Scientist: The binder covers a patch of Pirin where strands and loops meet a helix, with aromatic and methionine side chains bordered by charged ones.

The target sequence is: MAAAAVATTVSGEAAAAAGVARAVKRVAEAPKQREGAGFVVRRPIGGALPQIDPILMLDHFGPVVYGPGEAVGAPDHPHRGFETVTYMLQGTFQHLDSWGGAGRIEPGDVQWMTAGSGLVHSEMPSDEIIEKGGTVEGFQLWVNLPRAKKMVKPAWQDRKASEMPLVAIPGASEGSTVRVIAGSSCGKEAVIETHTPFFYIDVTLASAGDRLVQPVPGHFSTFVYVFRESALLGSTKRLVKLGHVAEFEAAGDEVVVEAPEGIKGPVRALIVGGAPIKEPVVQYGPFVMNTREEIMDAMRDFQSGKMGDIDGARERAAATDAARTTQRRSGRWAKDSEEL

The starting design, a 94-residue helical minibinder, is: SEIIRKILEIVKQPDLSDEEFLEKLRKVFKNFDSDDFDDIDDFLEENSDDEARRRWIQFRYYLRENFKSEEDREDFLFFLANFLRPFRKNLRRR

This is the structural model for those sequences.
């Protein structure tokens, strides 16, 4: 029955057994740039490539080795209308929010936060990293919500590395794995639930010739971001280098990632995809809504305190002000990579 | 500073509508730069009540990022006008 999968009319199971690898549509380099209070990032989505519905942004921060007192983060700030996903590779962050959320995001951990109707949160390096320094590396992904979900009650799902599937890739060398952050891969499903159909996979390919064949539901927008070594991507085995992002064509039902000859260590890449929402996107900073009027409402609600406060906000505001003064004098307070 | 002096002249004018106020701000911000932003930042931190100051500190990063294009400038001015509202001469309370 499976032998006729190309014909696709003999058996439903046979059609499902044969996949068509998607081709790479375009590739862009995500160069390092300074963001926020001196945070150094690459921005593959929402930067090197534009937003790819439902994905608003992907930041890859670090790896950066901080000395004592040098590490920076994102102090109290609001969000509305979408979700933020923090995935740490090195170093530890602490998060707090105005809905009672608090916790640590250690290496391998994920926080999937639904901002929804609005909240104030902070994401700071741990006290140990601030005091002693250390290496910090991670990702922040912004995933949009459909209109019907933009005003849902804020919520979050914190998952330790050990709580998420880490799965050996069938037929690949020892050490070739996927971490299933959202969706499914290699026969395992993520424990994180999403408001819209979505997948987020961290791939390790340990040896040349190792490959992952990732099924992708029809019509999903999909990209791969390579952050260690190079990878061969898609039906044409396009070579994509470290720090580059590849968007895939919609035609086809699989994404193929393969380790090329000559790698000096494991290939590492993120495979991310989701069902397009196909609704207007209007964004101003931390607010992502459907109309400009809704952005104005978000600002009014934020200013009037409807998004709440984190305990100790007054003390943190004073500390942030002192750091701002130091950053201005040192030249570190500049988001733009443009020349001001 | 010069930008703060101009803003203070506008906020002290009684009976301005929100649209009139915004139009006067547009004129002040025609040649706005990052040094002007820093002066506004200092003014709001120094002179806002505790809650308004917290909201400013929590949001100012995004405002600094988004004042370069003409379209972003209009949004910037709208949000700045909201942060300046507590300083305006009272017109009428609802």
């Amino acid at each position: 029955m499976a032998a006729a999968a190309v014909a696709t009319t003999v058996s439903g199971e046979a059609a499902a057994a044969a996949g068509v690898a998607r081709a790479v549509k375009r590739v862009a380099e995500a160069p390092k740039q300074r963001e926020g209070a001196g945070f150094v990032v690459r921005r593959p989505i929402g930067g090197a490539l534009p937003q790819i519905d439902p994905i608003l942004m992907l930041d890859h921060f670090g790896p950066v080795v901080y000395g004592p007192g040098e590490a920076v983060g994102a102090p109290d700030h609001p969000h509305r209308g979408f979700e933020t996903v923090t995935y740490m590779l090195q170093g530890t962050f602490q998060h707090l929010d105005s809905w009672g959320g608090a916790g640590r995001i250690e290496p391998g951990d994920v926080q999937w936060m639904t901002a929804g109707s609005g909240l104030v949160h902070s994401e700071m390096p741990s006290d140990e990293i601030i005091e002693k320094g250390g290496t910090v590396e991670g990702f922040q992904l912004w995933v949009n919500l459909p209109r019907a979900k933009k005003m849902v009650k804020p919520a979050w799902q914190d998952r330790k590395a050990s709580e998420m599937p880490l799965v050996a890739i069938p037929g690949a060398s020892e050490g070739s794995t996927v971490r299933v952050i959202a969706g499914s891969s290699c026969g395992k499903e993520a424990v994180i639930e999403t408001h819209t159909p979505f997948f987020y996979i961290d791939v390790t390919l340990a040896s040349a010739g190792d490959r992952l064949v990732q099924p992708v539901p029809g019509h999903f927008s999909t990209f791969v971001y390579v952050f260690r070594e190079s990878a061969l991507l898609g039906s044409t085995k396009r070579l994509v280098k470290l720090g580059h992002v590849a968007e895939f064509e919609a035609a086809g039902d699989e994404v193929v990632v393969e380790a090329p000859e000559g790698i000096k260590g494991p290939v590492r890449a993120l495979i991310v995809g989701g069902a397009p929402i196909k609704e207007p996107v209007v964004q101003y900073g931390p607010f992502v809504m459907n109309t400009r009027e809704e952005i104005m409402d978000a600002m009014r609600d934020f200013q009037s305190g409807k998004m709440g406060d984190i305990d100790g906000a007054r003390e943190r505001a004073a500390a942030t002000d002192a750091a701002r003064t130091t950053q201005r004098r040192s030249g570190r307070w500049a988001k733009d990579s443009e020349e001001l | 500073s010069e930008i703060i002096r101009k803003i203070l002249e506008i906020v002290k004018q009684p009976d301005l509508s929100d649209e009139e106020f915004l139009e006067k701000l547009r004129k002040v911000f025609k040649n706005f730069d990052s040094d002007d932003f820093d002066d506004i930042d200092d003014f709001l931190e120094e002179n806002s009540d505790d809650e308004a100051r917290r909201r400013w500190i929590q949001f100012r990063y995004y405002l600094r990022e988004n004042f370069k294009s003409e379209e972003d400038r209009e949004d910037f001015l709208f949000f700045l006008a909201n942060f300046l509202r507590p300083f305006r001469k009272n017109l009428r309370r609802r």

What are the comparisons based on?

Colleague: Every structure and outcome is computed, and none has been confirmed by experiment. Each variant is built on the running best and compared with it.

Scientist: The binder's Arg55 forms a salt bridge with the target's Asp309, hydrogen-bonds to the Phe302 backbone, and lies against Phe302 and Gln303. What's the likely effect of R55Y?

Colleague: Likely a large loss in binding. The complex can't be modelled reliably, so the new contacts are unknown. Tyrosine is uncharged and has a rigid ring, which probably suits a site beside Asp309 poorly. The starting design stays.

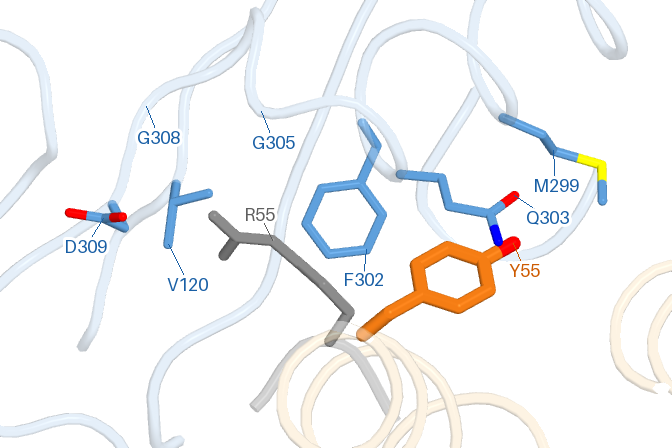
R55Y is shown near Pirin's Phe302, Gln303 and Asp309, with the old side chain gray, the new one orange and target residues blue. The close-ups each come from a single predicted structure, whose polar contacts are dashed; only those that persist from model to model count as bonds in the text.

Scientist: The binder's Phe79 rests on the target's Tyr284, Met296 and Met299. Does F79L loosen the hold?

Colleague: Yes, the predicted hold is much weaker, and the mutation is dropped. Leucine keeps Tyr284 and Met299 but loses Met296. The binder also shifts, breaking the salt bridges from its Asp41 and Asp42 to the target's Arg324. A smaller side chain may not fill the space that the ring does.

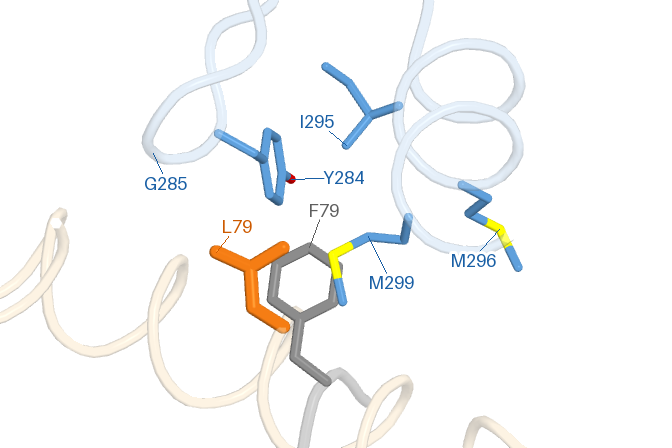
F79L is shown with Pirin's Tyr284, Met296 and Met299.

Scientist: The binder's Asp75 touches the target's Tyr284 and pairs with Arg292. Is binding impaired by D75Y?

Colleague: Not at all; it's predicted to be enhanced. Tyrosine gives up the salt bridge but lies against Tyr284, Arg292, Ile295 and Met299. The binder shifts, bringing its Asn66 and Asp72 onto Tyr284 while losing some peripheral salt bridges. Covering this largely nonpolar patch seems worth more than those charge pairs. D75Y becomes the running best.

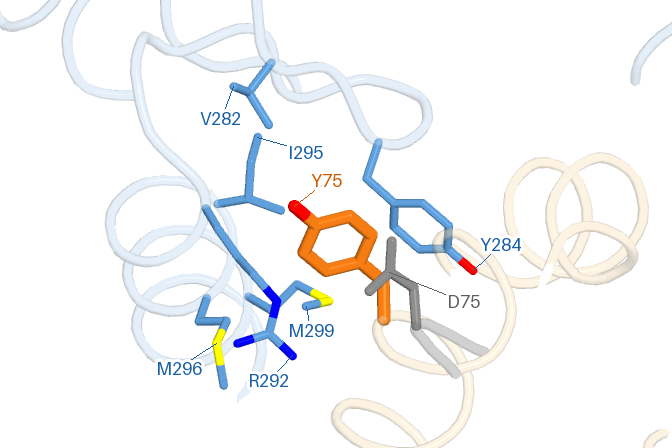
D75Y is shown with Pirin's Tyr284, Arg292, Ile295 and Met299.

Scientist: The binder's Phe59 nestles among the target's Pro78, Tyr284, Pro286, Phe287 and Phe302. Its Phe79 now meets Met299, Phe302 and Gln303, with a backbone hydrogen bond to the last. What should we expect from F59D/F79R?

Colleague: Likely a large loss, with no trustworthy model of the complex. Putting charges into nonpolar surroundings is probably costly, though the blame can't be divided between the mutations. Neither is kept.

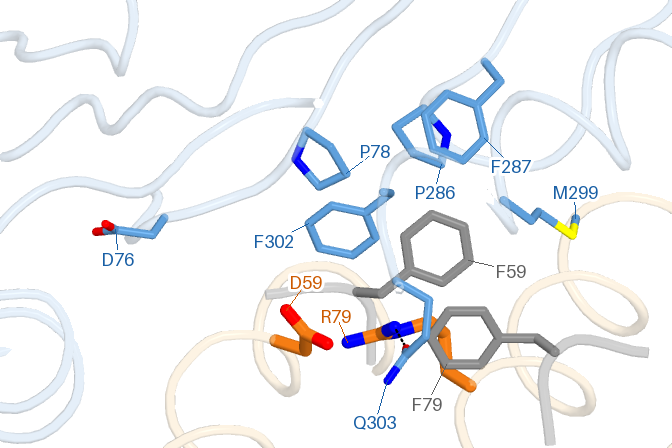
F59D/F79R is shown with Pirin's Pro78, Pro286, Phe287, Met299 and Phe302.

Scientist: The binder's Tyr62 covers the target's His77, Gly285 and Pro286. Does Y62S weaken the grip?

Colleague: Yes, the modelled grip is weaker, so tyrosine stays. Serine still reaches His77 and Pro286 but loses Gly285, and the binder's Phe59 comes away from Pro78, Phe287 and Phe302. A large ring here may help seat its neighbour.

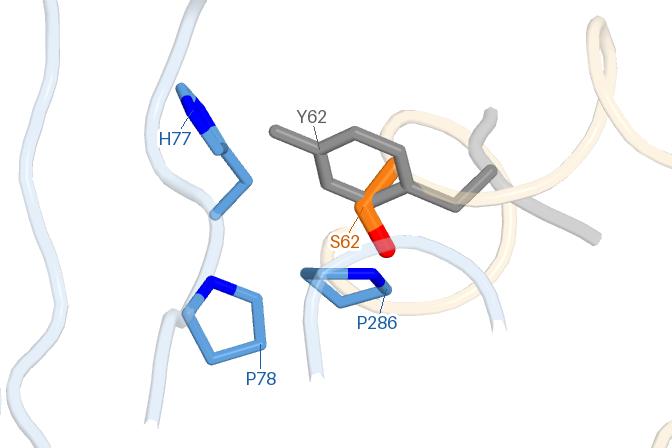
Y62S is shown with Pirin's His77, Pro78 and Pro286, with the old binder overlaid on the new pose.

Scientist: The binder's Phe78 lies along the target's Met296, Met299 and Arg300. Is binding impaired by F78L?

Colleague: No, it's predicted to be preserved. Leucine retains only Met296, and the binder's Tyr75 loses Met299, so those contacts appear dispensable here. With no gain, the running best stands.

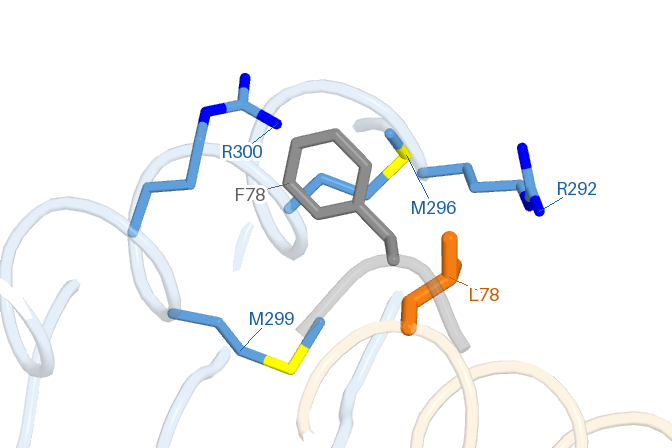
F78L is shown with Pirin's Met296, Met299 and Arg300.

Scientist: The binder's Tyr62 still covers His77, Gly285 and Pro286, and its Glu65 sits near a like charge, the target's Glu35. What's the likely effect of Y62W/E65K?

Colleague: Likely a gain in binding. Tryptophan covers the same residues, lysine forms a salt bridge with Glu35, and the binder's Tyr61 gains a hydrogen bond to Glu35. Turning repulsion into attraction is a plausible cause, as is the broader ring, but neither is isolated. Both join D75Y in the running best.

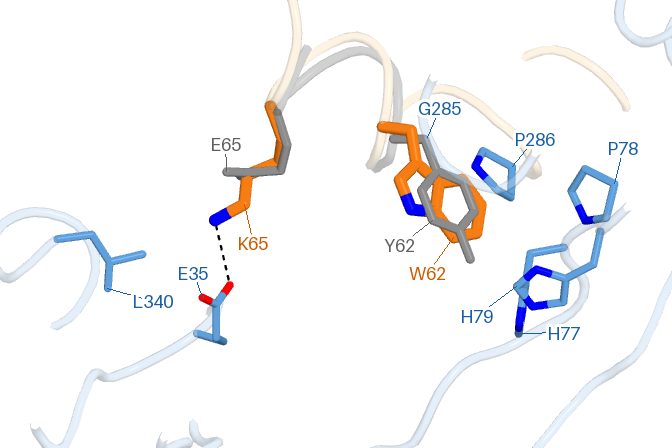
Y62W/E65K is shown with Pirin's Glu35, His77, Gly285 and Pro286.

Scientist: The binder's Glu51 grazes the target's Ser304 and Gly305. Its Asn66, in a loop, touches Tyr284 and makes a backbone hydrogen bond with it. Does E51K/N66S reduce the hold?

Colleague: No, the computed hold is about the same, and neither is adopted. Lysine just brushes Ser304, and serine also hydrogen-bonds to Tyr284, although the binder's Leu63 loses touch with that ring. Keeping a hydrogen bond may be enough.

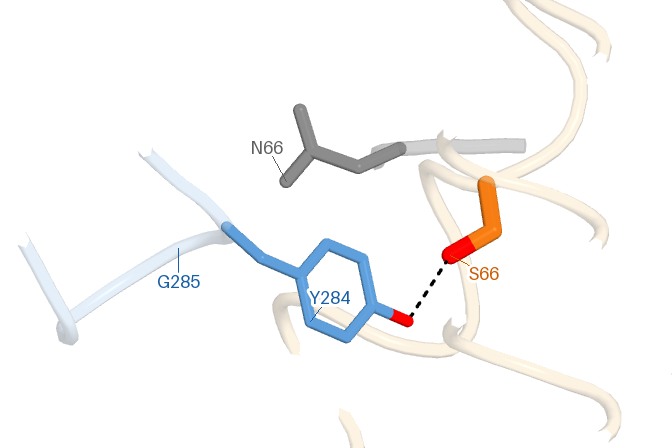
N66S is shown with Pirin's Tyr284 and Gly285.

Scientist: The binder's Lys68, also in a loop, has no lasting contact with Pirin. Does K68D impair binding?

Colleague: No, predicted binding is preserved. Aspartate finds no partner either, which probably explains why reversing the charge matters so little. Lysine stays.

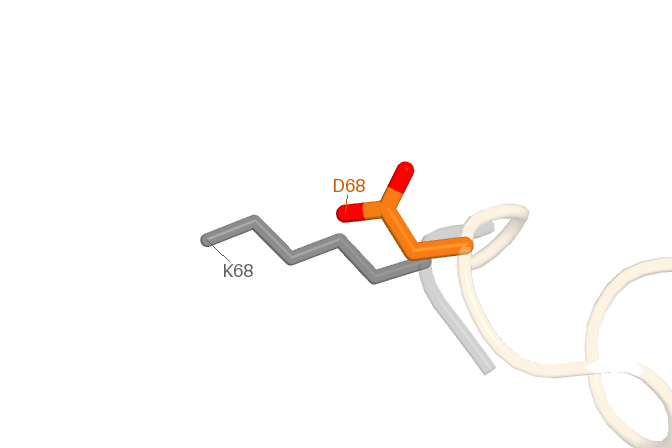
K68D is shown with no target residue near enough to draw.

Scientist: The binder's Leu44 makes no regular target contact, and its Glu51 skims Ser304 and Gly305. What would L44I/E51K do?

Colleague: Likely nothing much. Isoleucine remains out of contact and lysine skims the same residues, so neither seems placed to contribute. Neither is carried forward.

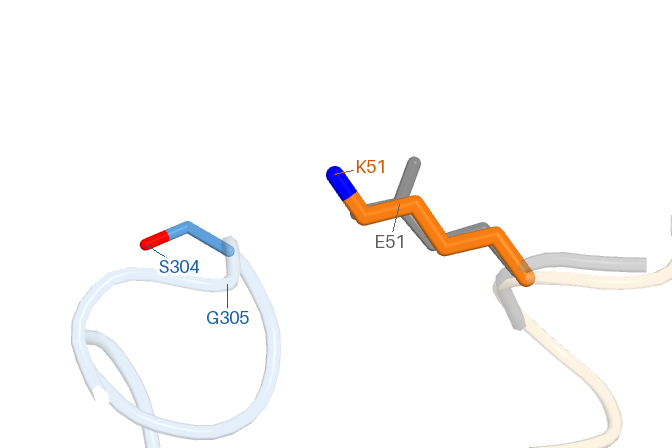
E51K is shown with Pirin's Ser304 and Gly305.

Scientist: The binder's Arg26, in its second helix, doesn't engage the target. Does R26K loosen the hold?

Colleague: No, the hold is expected to be unaffected. Lysine keeps the charge and is likewise away from the interface. The running best is unchanged.

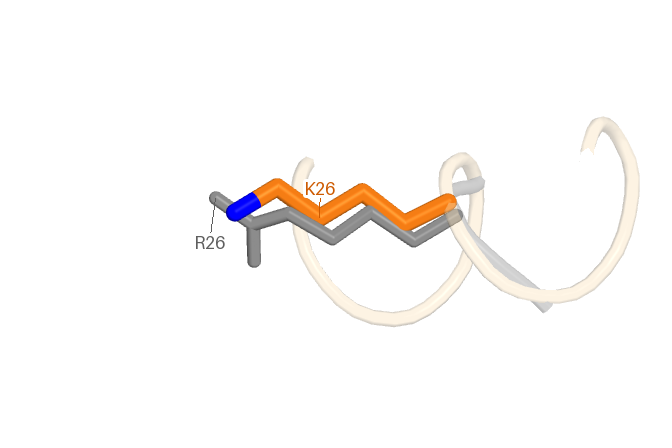
R26K is shown without target residues, since none lies close by.

Scientist: The binder's Phe78 contacts Met296, Met299 and Arg300, and its Phe79 contacts Met299, Phe302 and Gln303. Is binding impaired by F78L/F79T?

Colleague: Yes, severely in the prediction, so both rings stay. Leucine keeps only Met296, while threonine keeps only Met299 and loses the hydrogen bond with Gln303. New contacts elsewhere don't compensate. Since F78L alone is tolerated on an earlier running best and F79L is not, losing the ring at 79 is the likelier cause.

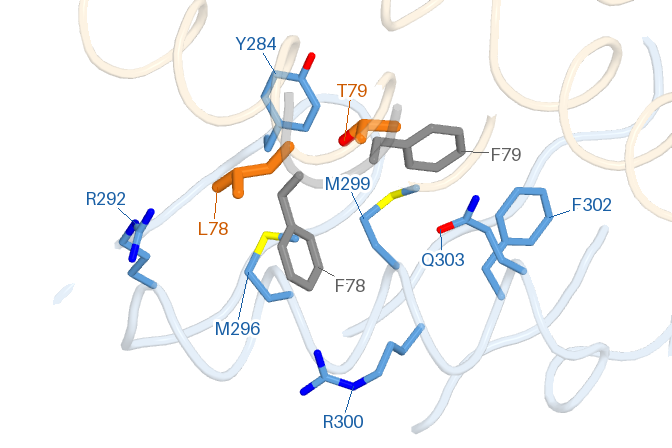
F78L/F79T is shown with Pirin's Met296, Met299, Arg300, Phe302 and Gln303.

Scientist: The binder's Arg55 still pairs with Asp309, touches Phe302 and Gln303, and bonds to the Phe302 backbone. What's the likely effect of R55K?

Colleague: Likely no real change, so arginine remains. Lysine loses the hydrogen bond and Gln303 but keeps Phe302 and the salt bridge. Set beside R55Y, this suggests that a flexible, positive side chain is what counts.

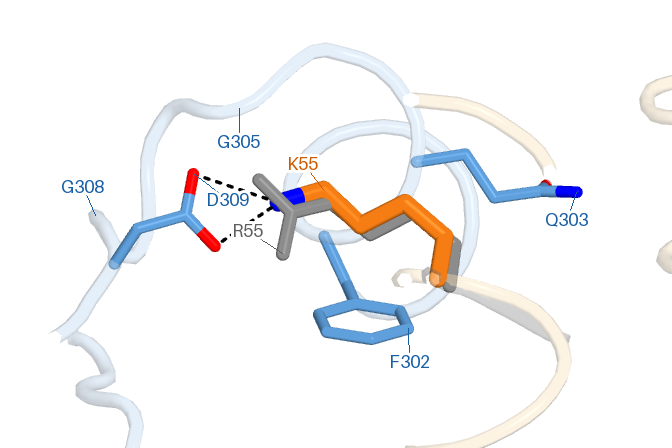
R55K is shown with Pirin's Phe302, Gln303 and Asp309.

Scientist: Neither Arg26 nor Arg64 of the binder has a consistent target contact in the running best. Does R26K/R64Y weaken the grip?

Colleague: No, the modelled grip is much the same, and neither is kept. Lys26 stays out of contact, while Tyr64 reaches the target's Trp333. Salt bridges to Pirin's Arg324 and Arg328 return, and the binder's Trp62 loses His77. The contacts don't reveal whether these changes cancel or simply matter little.

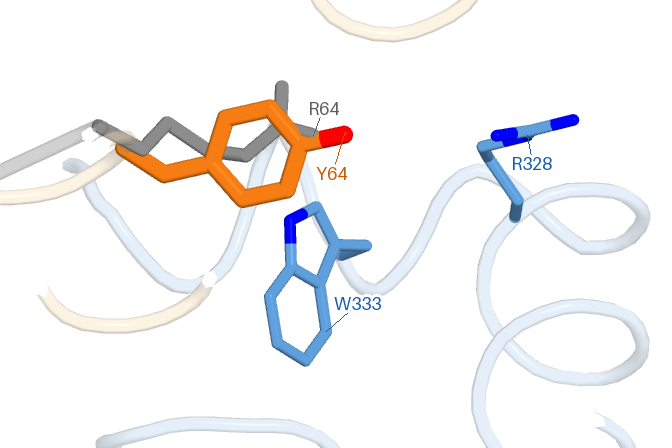
R64Y is shown with Pirin's Arg328 and Trp333.

Scientist: The binder's Phe83 now only brushes the target's Gln303. Is binding impaired by F83L?

Colleague: No, it's predicted to be preserved. Leucine makes the same glancing contact, so a ring seems unnecessary at this edge. The mutation isn't adopted.

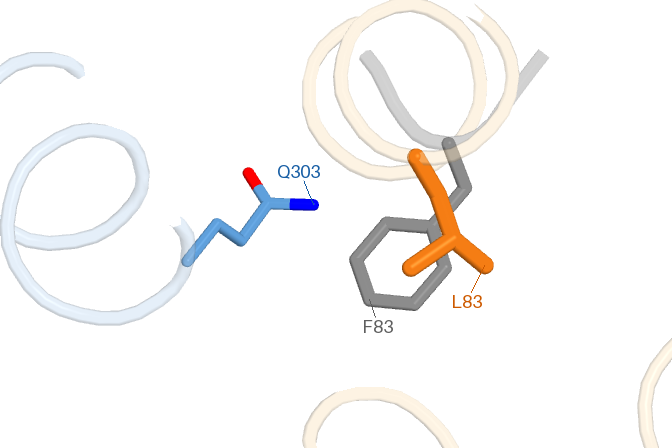
F83L is shown with Pirin's Gln303.

Scientist: Which design comes out best overall?

Colleague: The one carrying Y62W/E65K/D75Y, which is predicted to bind far better than the start, with a confidently modelled interface.

Its sequence is: SEIIRKILEIVKQPDLSDEEFLEKLRKVFKNFDSDDFDDIDDFLEENSDDEARRRWIQFRYWLRKNFKSEEDREYFLFFLANFLRPFRKNLRRR

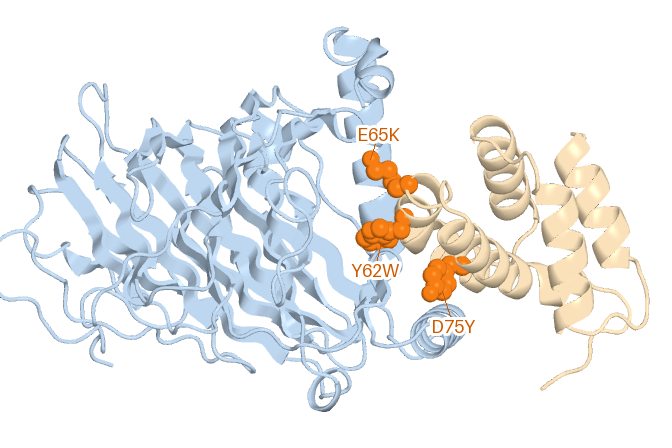
The whole final complex is shown with Pirin pale blue, the binder pale orange and the side chains that differ from the start as orange spheres.

Scientist: So what does this target want from a binder?

Colleague: The predictions favor aromatic side chains on the binder's fourth and fifth helices. That means Phe59 among Pirin's prolines and aromatic rings, a large ring at 62 over His77 and Pro286, Tyr75 against Tyr284 and Ile295, and Phe79 by Met299 and Phe302. Around these, they favor arginine or lysine at 55 facing Asp309, and possibly lysine at 65 facing Glu35. The evidence for 59 and 65 comes only from paired mutations.

Positions 78 and 83 each accept leucine, and the changes at 26, 44, 51, 64, 66 and 68 make little predicted difference. The models argue against shrinking the rings at 62 or 79, putting charges into the nonpolar centre, and replacing the positive side chain at 55 with tyrosine.